This site on a Pseudomonas cation transporter poses a mixed chemical problem. Its strands and loops place hydrophobic side chains close to charged ones, so a binder has to cover oily surface without stranding a charge away from water or a partner. The binder here is a 122-residue nanobody with three binding loops, CDR1, CDR2 and CDR3.

Target sequence: MRLHELPLAVQAGQVKSLELISLEGGTYILTAVTAGNPLSVKDDNGVVLRLRSVEHARDLLQGVPELPFQLVHAEAHDQMCGMPPAASEPLRVPIAMRSAW

Starting nanobody: QVQLVESGGGSVQPGESLRLSCQASGRNIRIIETAWYRQAPGKQRELVARILILGSTYYGDSAWGRFTISRDNTRNTVYLQMTSLNVEDTAVYYCNGDILNYDTGEPPQDYWGRGTQVTVSS

This is the structural model for those sequences.
Amino acid sequence: MRLHELPLAVQAGQVKSLELISLEGGTYILTAVTAGNPLSVKDDNGVVLRLRSVEHARDLLQGVPELPFQLVHAEAHDQMCGMPPAASEPLRVPIAMRSAW
Amino acid sequence: QVQLVESGGGSVQPGESLRLSCQASGRNIRIIETAWYRQAPGKQRELVARILILGSTYYGDSAWGRFTISRDNTRNTVYLQMTSLNVEDTAVYYCNGDILNYDTGEPPQDYWGRGTQVTVSS
């Protein structure tokens, strides 16, 4: 899904939530969760967006109606090899879609 | 250098099964999503299956109920398990991946394998 398509898709109820996935090296990617399957959020050229921070994501999402927004730590999953299998699942943390100030 | 290499193709009879593999090679990479596409002679390339970074999967209409996509993160390898194959599944199967290369600092790039032939004939 292209970023510019996201506001209308959310307004139409096609998107259930957004996931901001944290990767190694301070890189984030964005996933739109639909009724069908999750879709990577891409720029106008069809390239998966590489975001620098949670605030960068919030800036890009200012034109998108509010909906559930979660931070997922994909790098933490790989680094917690001593954890029980159930605890090794990626943690999903609800976050505000708007900056606190 | 990042490369995607497919393997596991071949000739089988209707009703048989095959398992395709797609291995991503490269230093310091992270696979964002992987997909299998196929192209039969005289037809357009079509999506078969997709798997995203957190393991969510999607199947095209032709694959639904018969094919399973899975991933081994420790080997950077994605699999397509194909069952109940029929003549209409004869095609070249291509692996496609959006891959982040940490060494370059560039956005994720789109990579394609060379394809592997699957032939189903009696």

Every structure here, and every verdict on whether binding rises, falls or holds, is computed rather than measured. Numbering is sequential along each chain, not by an antibody scheme. Each candidate mutates the baseline, the best nanobody so far, and replaces it only by improving on it.

## Candidate 1

Problem: Is the p.Tyr102Arg, p.Gly105Asp variant better than the baseline, worse, or the same?

Solution: Better, by prediction, and both CDR3 mutations are kept. Tyr102 lies against target Glu24 and hydrogen-bonds to it, whereas Arg102 forms a salt bridge. Asp105 retains glycine's backbone hydrogen bond to target Arg50 and adds a salt bridge to target Arg52. Binder Glu33 also pairs with target Lys42, while some other contacts lapse. Charge matching plausibly helps, but neither mutation is tested alone.

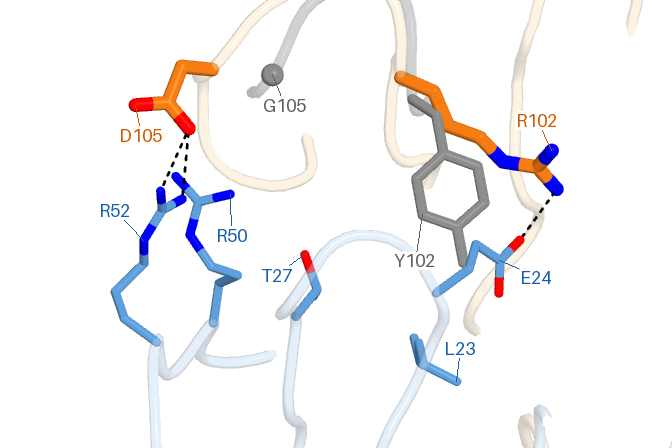
The p.Tyr102Arg and p.Gly105Asp sites near target Glu24, Arg50 and Arg52, with old side chains gray, new ones orange and target residues blue. Throughout, dashed lines are the polar contacts of just the one model drawn; a bond that most other predictions lack is treated as absent in the text.

## Candidate 2

Problem: Should we worry that p.Pro108Val might harm binding?

Solution: No, it is predicted to enhance binding, and it is kept. In the baseline, CDR3's Pro108 rests on target Arg50; valine meets target Val47 instead, a natural hydrophobic partner. Binder Leu100 and Glu106 regain contact with target Arg50, perhaps because removing proline lets the loop settle differently.

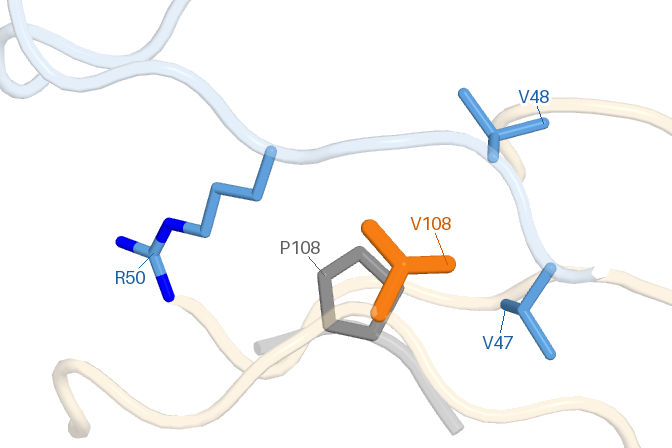
The p.Pro108Val site beside target Val47, Val48 and Arg50.

## Candidate 3

Problem: True or false: relative to the baseline, p.Val108Arg with p.Asp110Gly would favor binding?

Solution: False; the pair is predicted to disfavor binding and is dropped. Both original CDR3 residues sit against target Val47, which their replacements only graze. Binder Glu106 also loses its backbone hydrogen bond to target Arg50. Arginine may be a poor neighbor for that positive charge, and glycine has no side chain to pack.

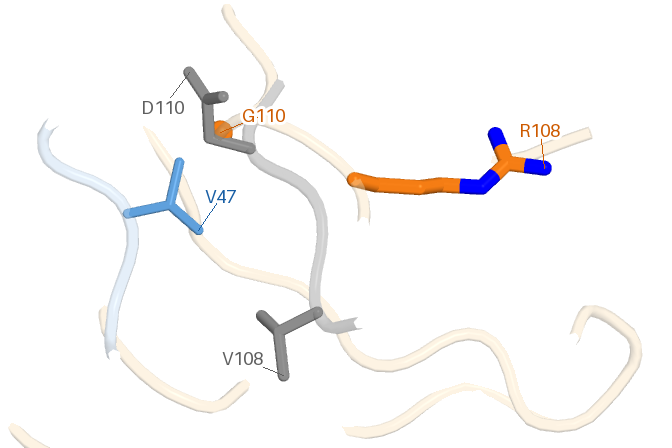
The p.Val108Arg and p.Asp110Gly sites near target Val47, with the old binder laid onto the new pose.

## Candidate 4

Problem: What does p.Asp98Glu do to target engagement?

Solution: Predicted engagement is about the same, so Asp98 stays. Either CDR3 acid touches target Val47 and hydrogen-bonds to the backbone of target Val48. The longer glutamate gains a salt bridge to target Lys42 but stops packing against Val48, and binder Val108 leaves target Val47. Gains and losses may cancel.

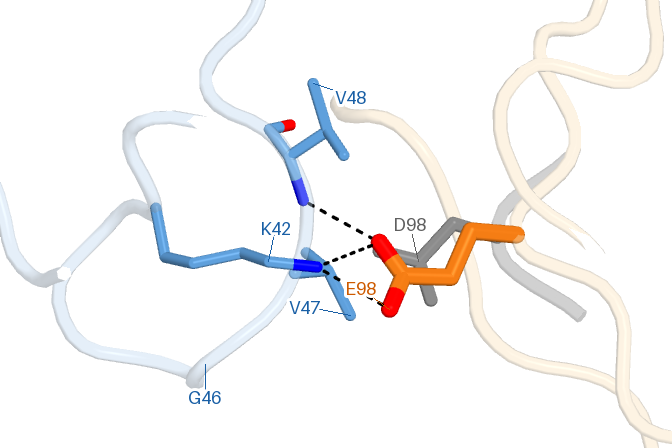
The p.Asp98Glu site with target Lys42, Val47 and Val48.

## Candidate 5

Problem: Does p.Glu33His with p.Tyr58Ser make binding better, worse, or no different?

Solution: Far worse, by prediction, and both are discarded. In CDR1, Glu33 hydrogen-bonds to target Ser40, pairs with Lys42 and touches Val48; in CDR2, Tyr58 leans on target Asn37. The variant cannot be placed reliably, so its contacts are unknown. Losing the negative charge, the aromatic ring or both could be responsible.

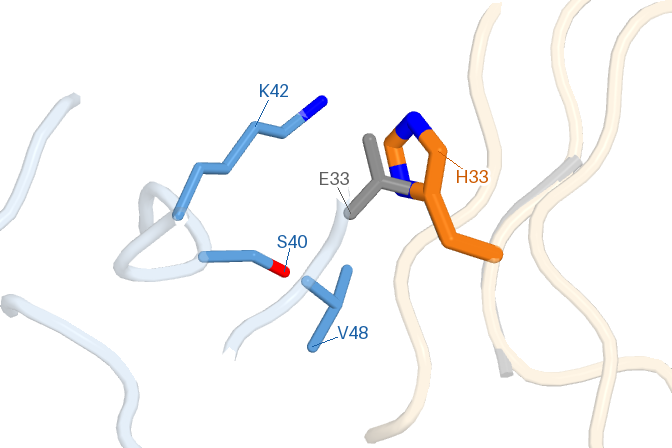
The p.Glu33His site near target Ser40, Lys42 and Val48, with the variant laid onto the earlier pose.

## Candidate 6

Problem: Is there reason to worry about p.Ile53Trp with p.Ser56Ile?

Solution: Yes, binding is predicted to worsen greatly, and the baseline stands. In CDR2, Ile53 covers target Ile21, Leu23 and Ile29, while Ser56 touches target Pro38. The variant docks differently, with Trp53 against target Leu71, His73, Pro90 and Leu91, and Ile56 against target Gly25 and Gly26. The added bulk may not fit the original arrangement.

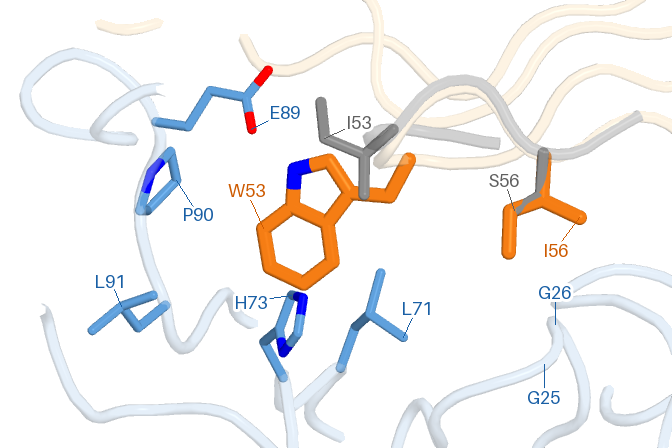
The p.Ile53Trp and p.Ser56Ile sites near target Gly25, Leu71 and His73, with the old binder laid onto the new pose.

## Candidate 7

Problem: True or false: p.Leu52Asp with p.Asp105Gly would favor binding?

Solution: False; predicted binding is much poorer, and neither is kept. Leu52 in CDR2 lies on target Pro38 and Leu39, while Asp105 only brushes target Arg50 in this baseline. No dependable binding geometry emerges for the variant. Putting a charge against hydrophobic surface is a likely cost, though the glycine may contribute.

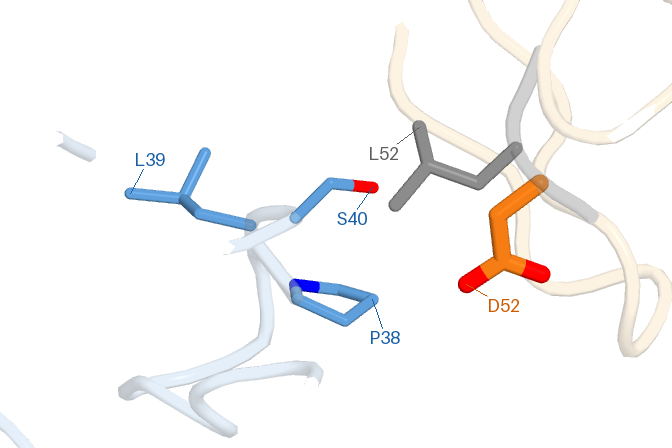
The p.Leu52Asp site beside target Pro38, Leu39 and Ser40.

## Candidate 8

Problem: What consequence would you predict for p.Ile53Leu with p.Asp110Glu?

Solution: Stronger engagement is predicted, and both join the baseline. Leu53 covers the same target Ile21, Leu23 and Ile29 as isoleucine, and binder Ile32 gains contact with Ile29. Glu110 only skims target Val47, where aspartate packs. Leucine's different branching may suit the hydrophobic strands, but the contacts do not settle which mutation helps.

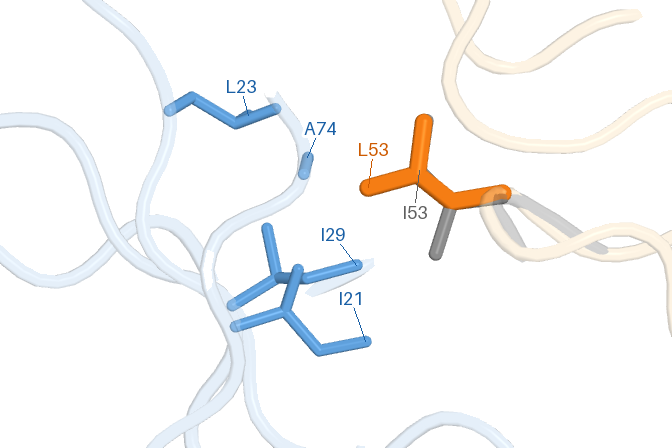
The p.Ile53Leu site with target Ile21, Leu23 and Ile29.

## Candidate 9

Problem: Is p.Leu54Val better than the baseline, worse, or the same?

Solution: It is computed to be far worse, so Leu54 stays. This CDR2 leucine spans target Ile21 and Ala74, while the shorter valine reaches only Ile21. Reach or branching seems to matter, although so small a contact change hardly explains so large a drop.

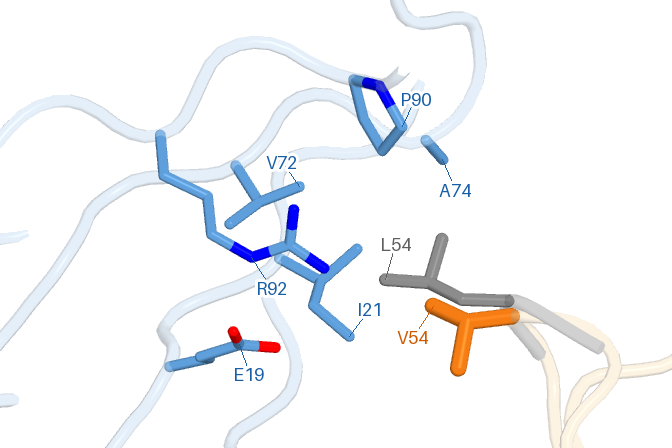
The p.Leu54Val site near target Ile21, Val72 and Ala74.

## Candidate 10

Problem: Should p.Leu52Phe with p.Glu106Tyr concern us?

Solution: Yes, predicted binding falls sharply, and both are dropped. Phe52 keeps leucine's contact with target Pro38 and adds Asn37. Tyr106 loses the backbone hydrogen bond to target Arg50 and finds no lasting partner. Binder Glu33 also loses its bonds to target Ser40 and Lys42, suggesting that the extra packing cannot repay the disturbed polar contacts.

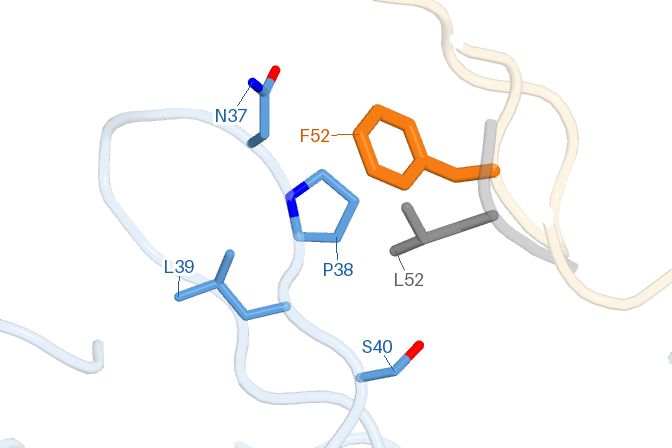
The p.Leu52Phe site beside target Asn37, Pro38 and Ser40.

## Candidate 11

Problem: True or false: p.Leu54Met with p.Asp98Phe would favor binding?

Solution: False; the pair strongly disfavors modelled binding and is discarded. In this baseline, Leu54 touches target Ile21 and Ala74, while Asp98 pairs with target Lys42, packs against Val47 and Val48, and hydrogen-bonds to the Val48 backbone. The variant's placement is uncertain. Phenylalanine cannot supply those polar side-chain interactions, but methionine may share the blame.

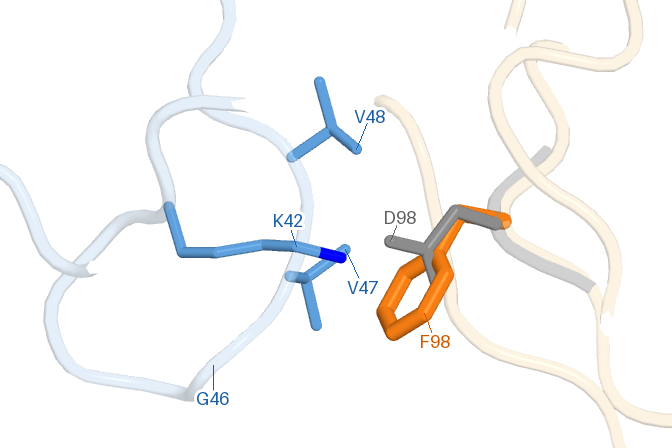
The p.Asp98Phe site near target Lys42, Val47 and Val48, with the variant laid onto the earlier pose.

## Candidate 12

Problem: How does target engagement respond to p.Glu33Tyr with p.Thr104Arg?

Solution: Much weaker engagement is expected, so the baseline holds. The nanobody shifts position, and Tyr33 meets target Val54 and Arg58 in place of glutamate's partners Ser40, Lys42 and Val48. In CDR3, Thr104's backbone hydrogen bond to target Arg50 gives way to an arginine with no stable contact. Removing an acid and adding a base probably suits this positive region poorly.

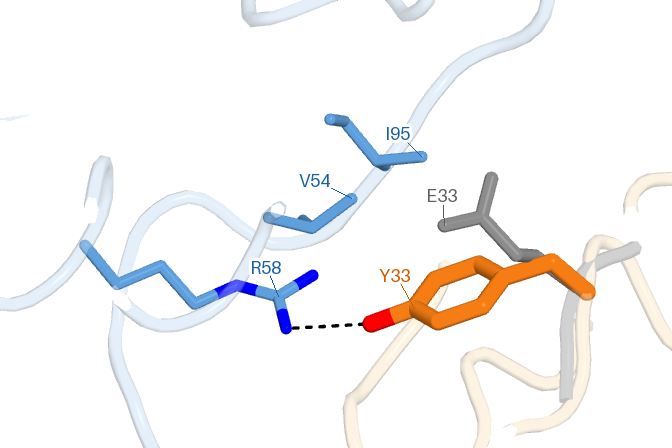
The p.Glu33Tyr site near target Val54 and Arg58, with the old binder laid onto the new pose.

## Candidate 13

Problem: Together, are p.Arg30Tyr, p.Leu52Phe and p.Glu106Ser better, worse, or the same?

Solution: Far worse for predicted binding, and none is kept. In CDR1, Tyr30 trades arginine's salt bridge with target Glu24 for contact with target Leu23. Phe52 still touches target Pro38, and Ser106 preserves the backbone bond to target Arg50. Binder Glu33 loses its pairing with target Lys42 in both Phe52 variants, which casts suspicion on that ring without isolating it.

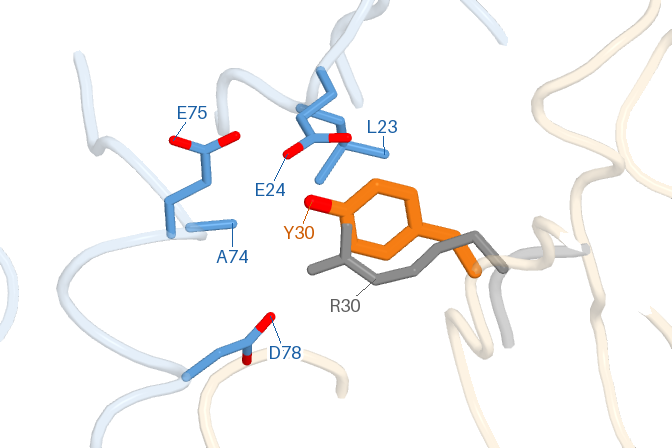
The p.Arg30Tyr site beside target Leu23 and Glu24.

## Candidate 14

Problem: Need we worry about p.Arg30His with p.Arg102Thr?

Solution: Yes, a large loss of binding is predicted, so both arginines stay. Each forms a salt bridge with target Glu24, which their shorter replacements scarcely reach. Binder Leu53 also slips off target Ile29. Leaving Glu24 without either positive partner is a plausible cause.

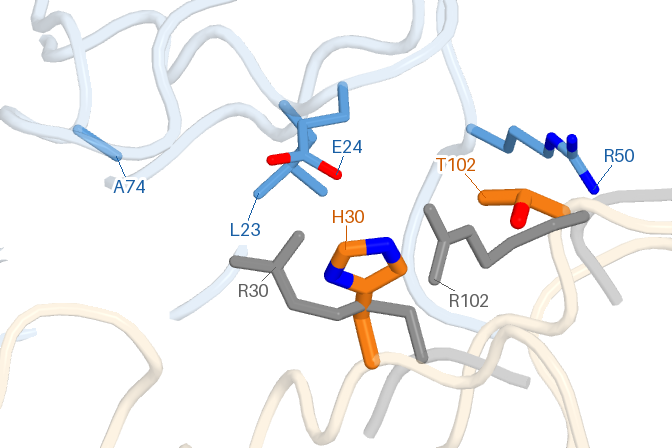
The p.Arg30His and p.Arg102Thr sites near target Glu24 and Arg50.

## Candidate 15

Problem: True or false: p.Leu54Trp would favor binding?

Solution: False; computed binding is far poorer, and leucine remains. Its fit against target Ile21 and Ala74 gives way to a complex too uncertain to interpret. Since smaller valine and larger tryptophan both fare badly, this position appears to need a particular shape as well as hydrophobicity.

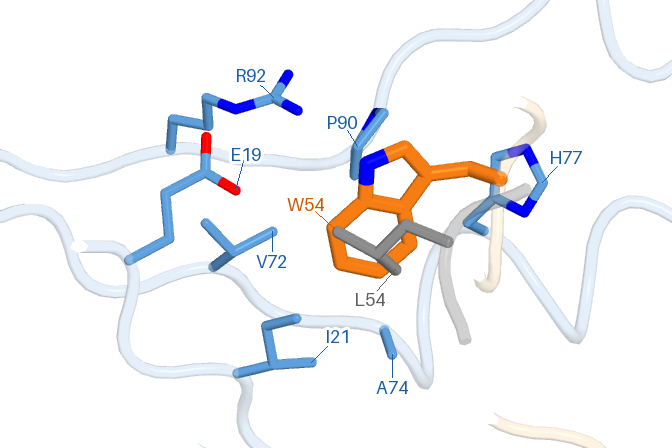
The p.Leu54Trp site with target Ile21, Val72 and Ala74.

## Candidate 16

Problem: What would you predict for target engagement after p.Arg30Ile?

Solution: Modelled engagement is weaker, so Arg30 stays. Isoleucine gives up the salt bridge to target Glu24 and makes only glancing contact with target Leu23, although binder Val108 gains target Val48. This lone mutation suggests that arginine's charge or reach is useful even with binder Arg102 present.

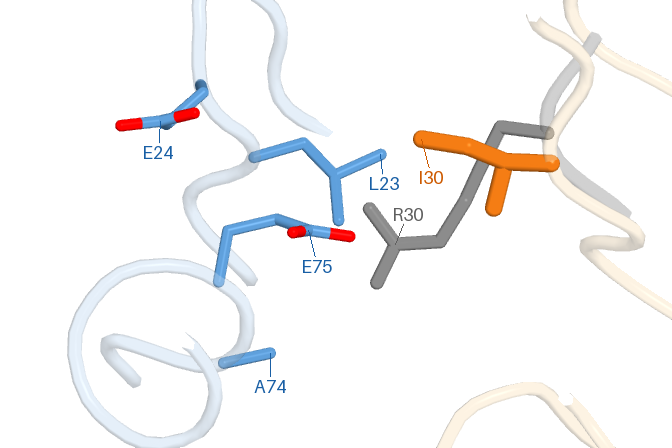
The p.Arg30Ile site near target Leu23 and Glu24.

## Candidate 17

Problem: Do p.Arg30Glu, p.Glu33Asp and p.Thr104Leu leave binding better, worse, or the same?

Solution: The prediction is far worse, and all are discarded. Glu30 touches target Leu23 but cannot pair with Glu24 as arginine does. Asp33 keeps the hydrogen bond to target Ser40 yet loses Lys42 and Val48, perhaps for want of length. Leu104 loses the backbone bond to target Arg50, and binder Asp98 its bond to target Val48. Any of these losses could contribute.

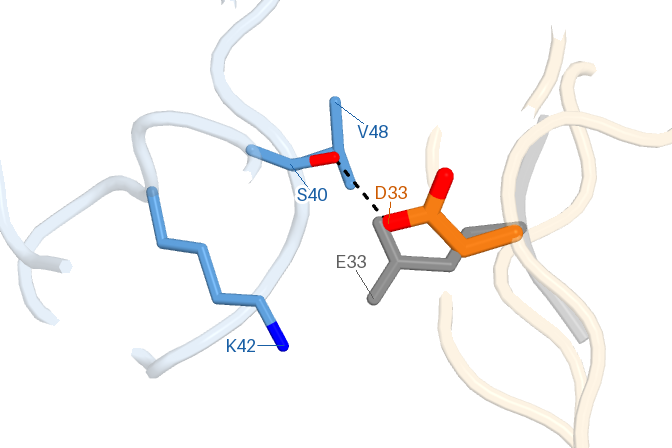
The p.Glu33Asp site with target Ser40, Lys42 and Val48.

## Candidate 18

Problem: Should we worry about combining p.Leu53Tyr, p.Thr57Ala and p.Leu100Glu?

Solution: No, binding is predicted to improve, and all are kept. Tyr53 holds target Leu23 and Ile29 while exchanging Ile21 for Ala74. Ala57 in CDR2 gives up only a faint touch on target Asn37. In CDR3, Glu100 preserves leucine's packing against target Thr27 and Arg50, adding a hydrogen bond to the former and a salt bridge to the latter.

Elsewhere, binder Asp105 pairs with target Arg52, and binder Arg30 gains target Leu23 and the Glu24 backbone, while binder Arg102 loses its salt bridge to Glu24. The new acid is an attractive explanation, but no mutation can be credited alone.

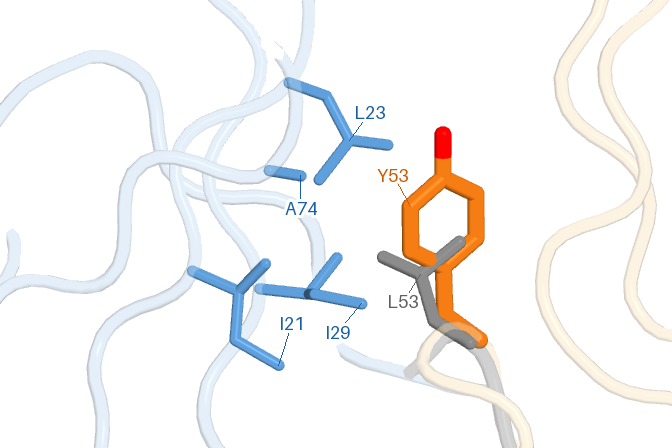
The p.Leu53Tyr site with target Ile21, Leu23, Ile29 and Ala74.

## What this target wants

Candidate 18 is the best design overall, with a confidently modelled interface and far better predicted binding than the start.

Final nanobody: QVQLVESGGGSVQPGESLRLSCQASGRNIRIIETAWYRQAPGKQRELVARILYLGSAYYGDSAWGRFTISRDNTRNTVYLQMTSLNVEDTAVYYCNGDIENRDTDEPVQEYWGRGTQVTVSS

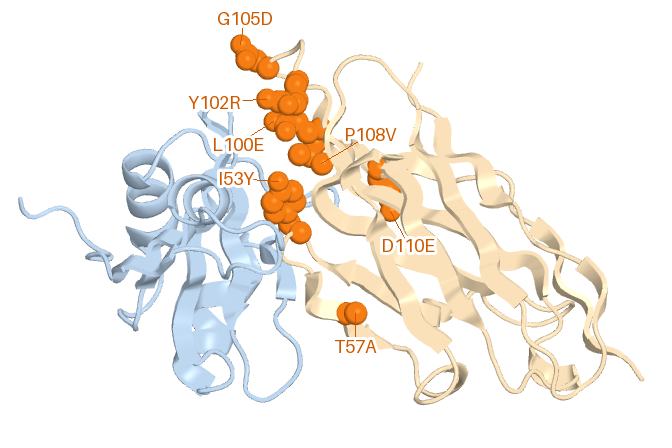
The whole final complex, with the target pale blue, the binder pale orange and side chains that differ from the start as orange spheres.

The predictions favor well-fitted hydrophobic side chains in CDR2: Leu52 on target Pro38, Leu54 on target Ile21, and leucine or tyrosine at 53 over target Leu23 and Ile29. In CDR3, they prefer valine to proline at 108.

Around that patch, they favor complementary charge. Binder Glu33 and an acid at 98 meet target Lys42, while binder Glu100 and Asp105 meet target Arg50 and Arg52, supported by CDR3 backbone hydrogen bonds to Arg50. Arginine is preferred at binder position 30, beside target Glu24.

The predictions argue against swapping Leu54 for valine or tryptophan, or Arg30 for isoleucine. With less certainty, since the evidence comes from combined mutations, they also discourage replacing Glu33, removing the acid at 98, and placing aspartate or phenylalanine at 52, tryptophan at 53, or arginine at 104 or 108.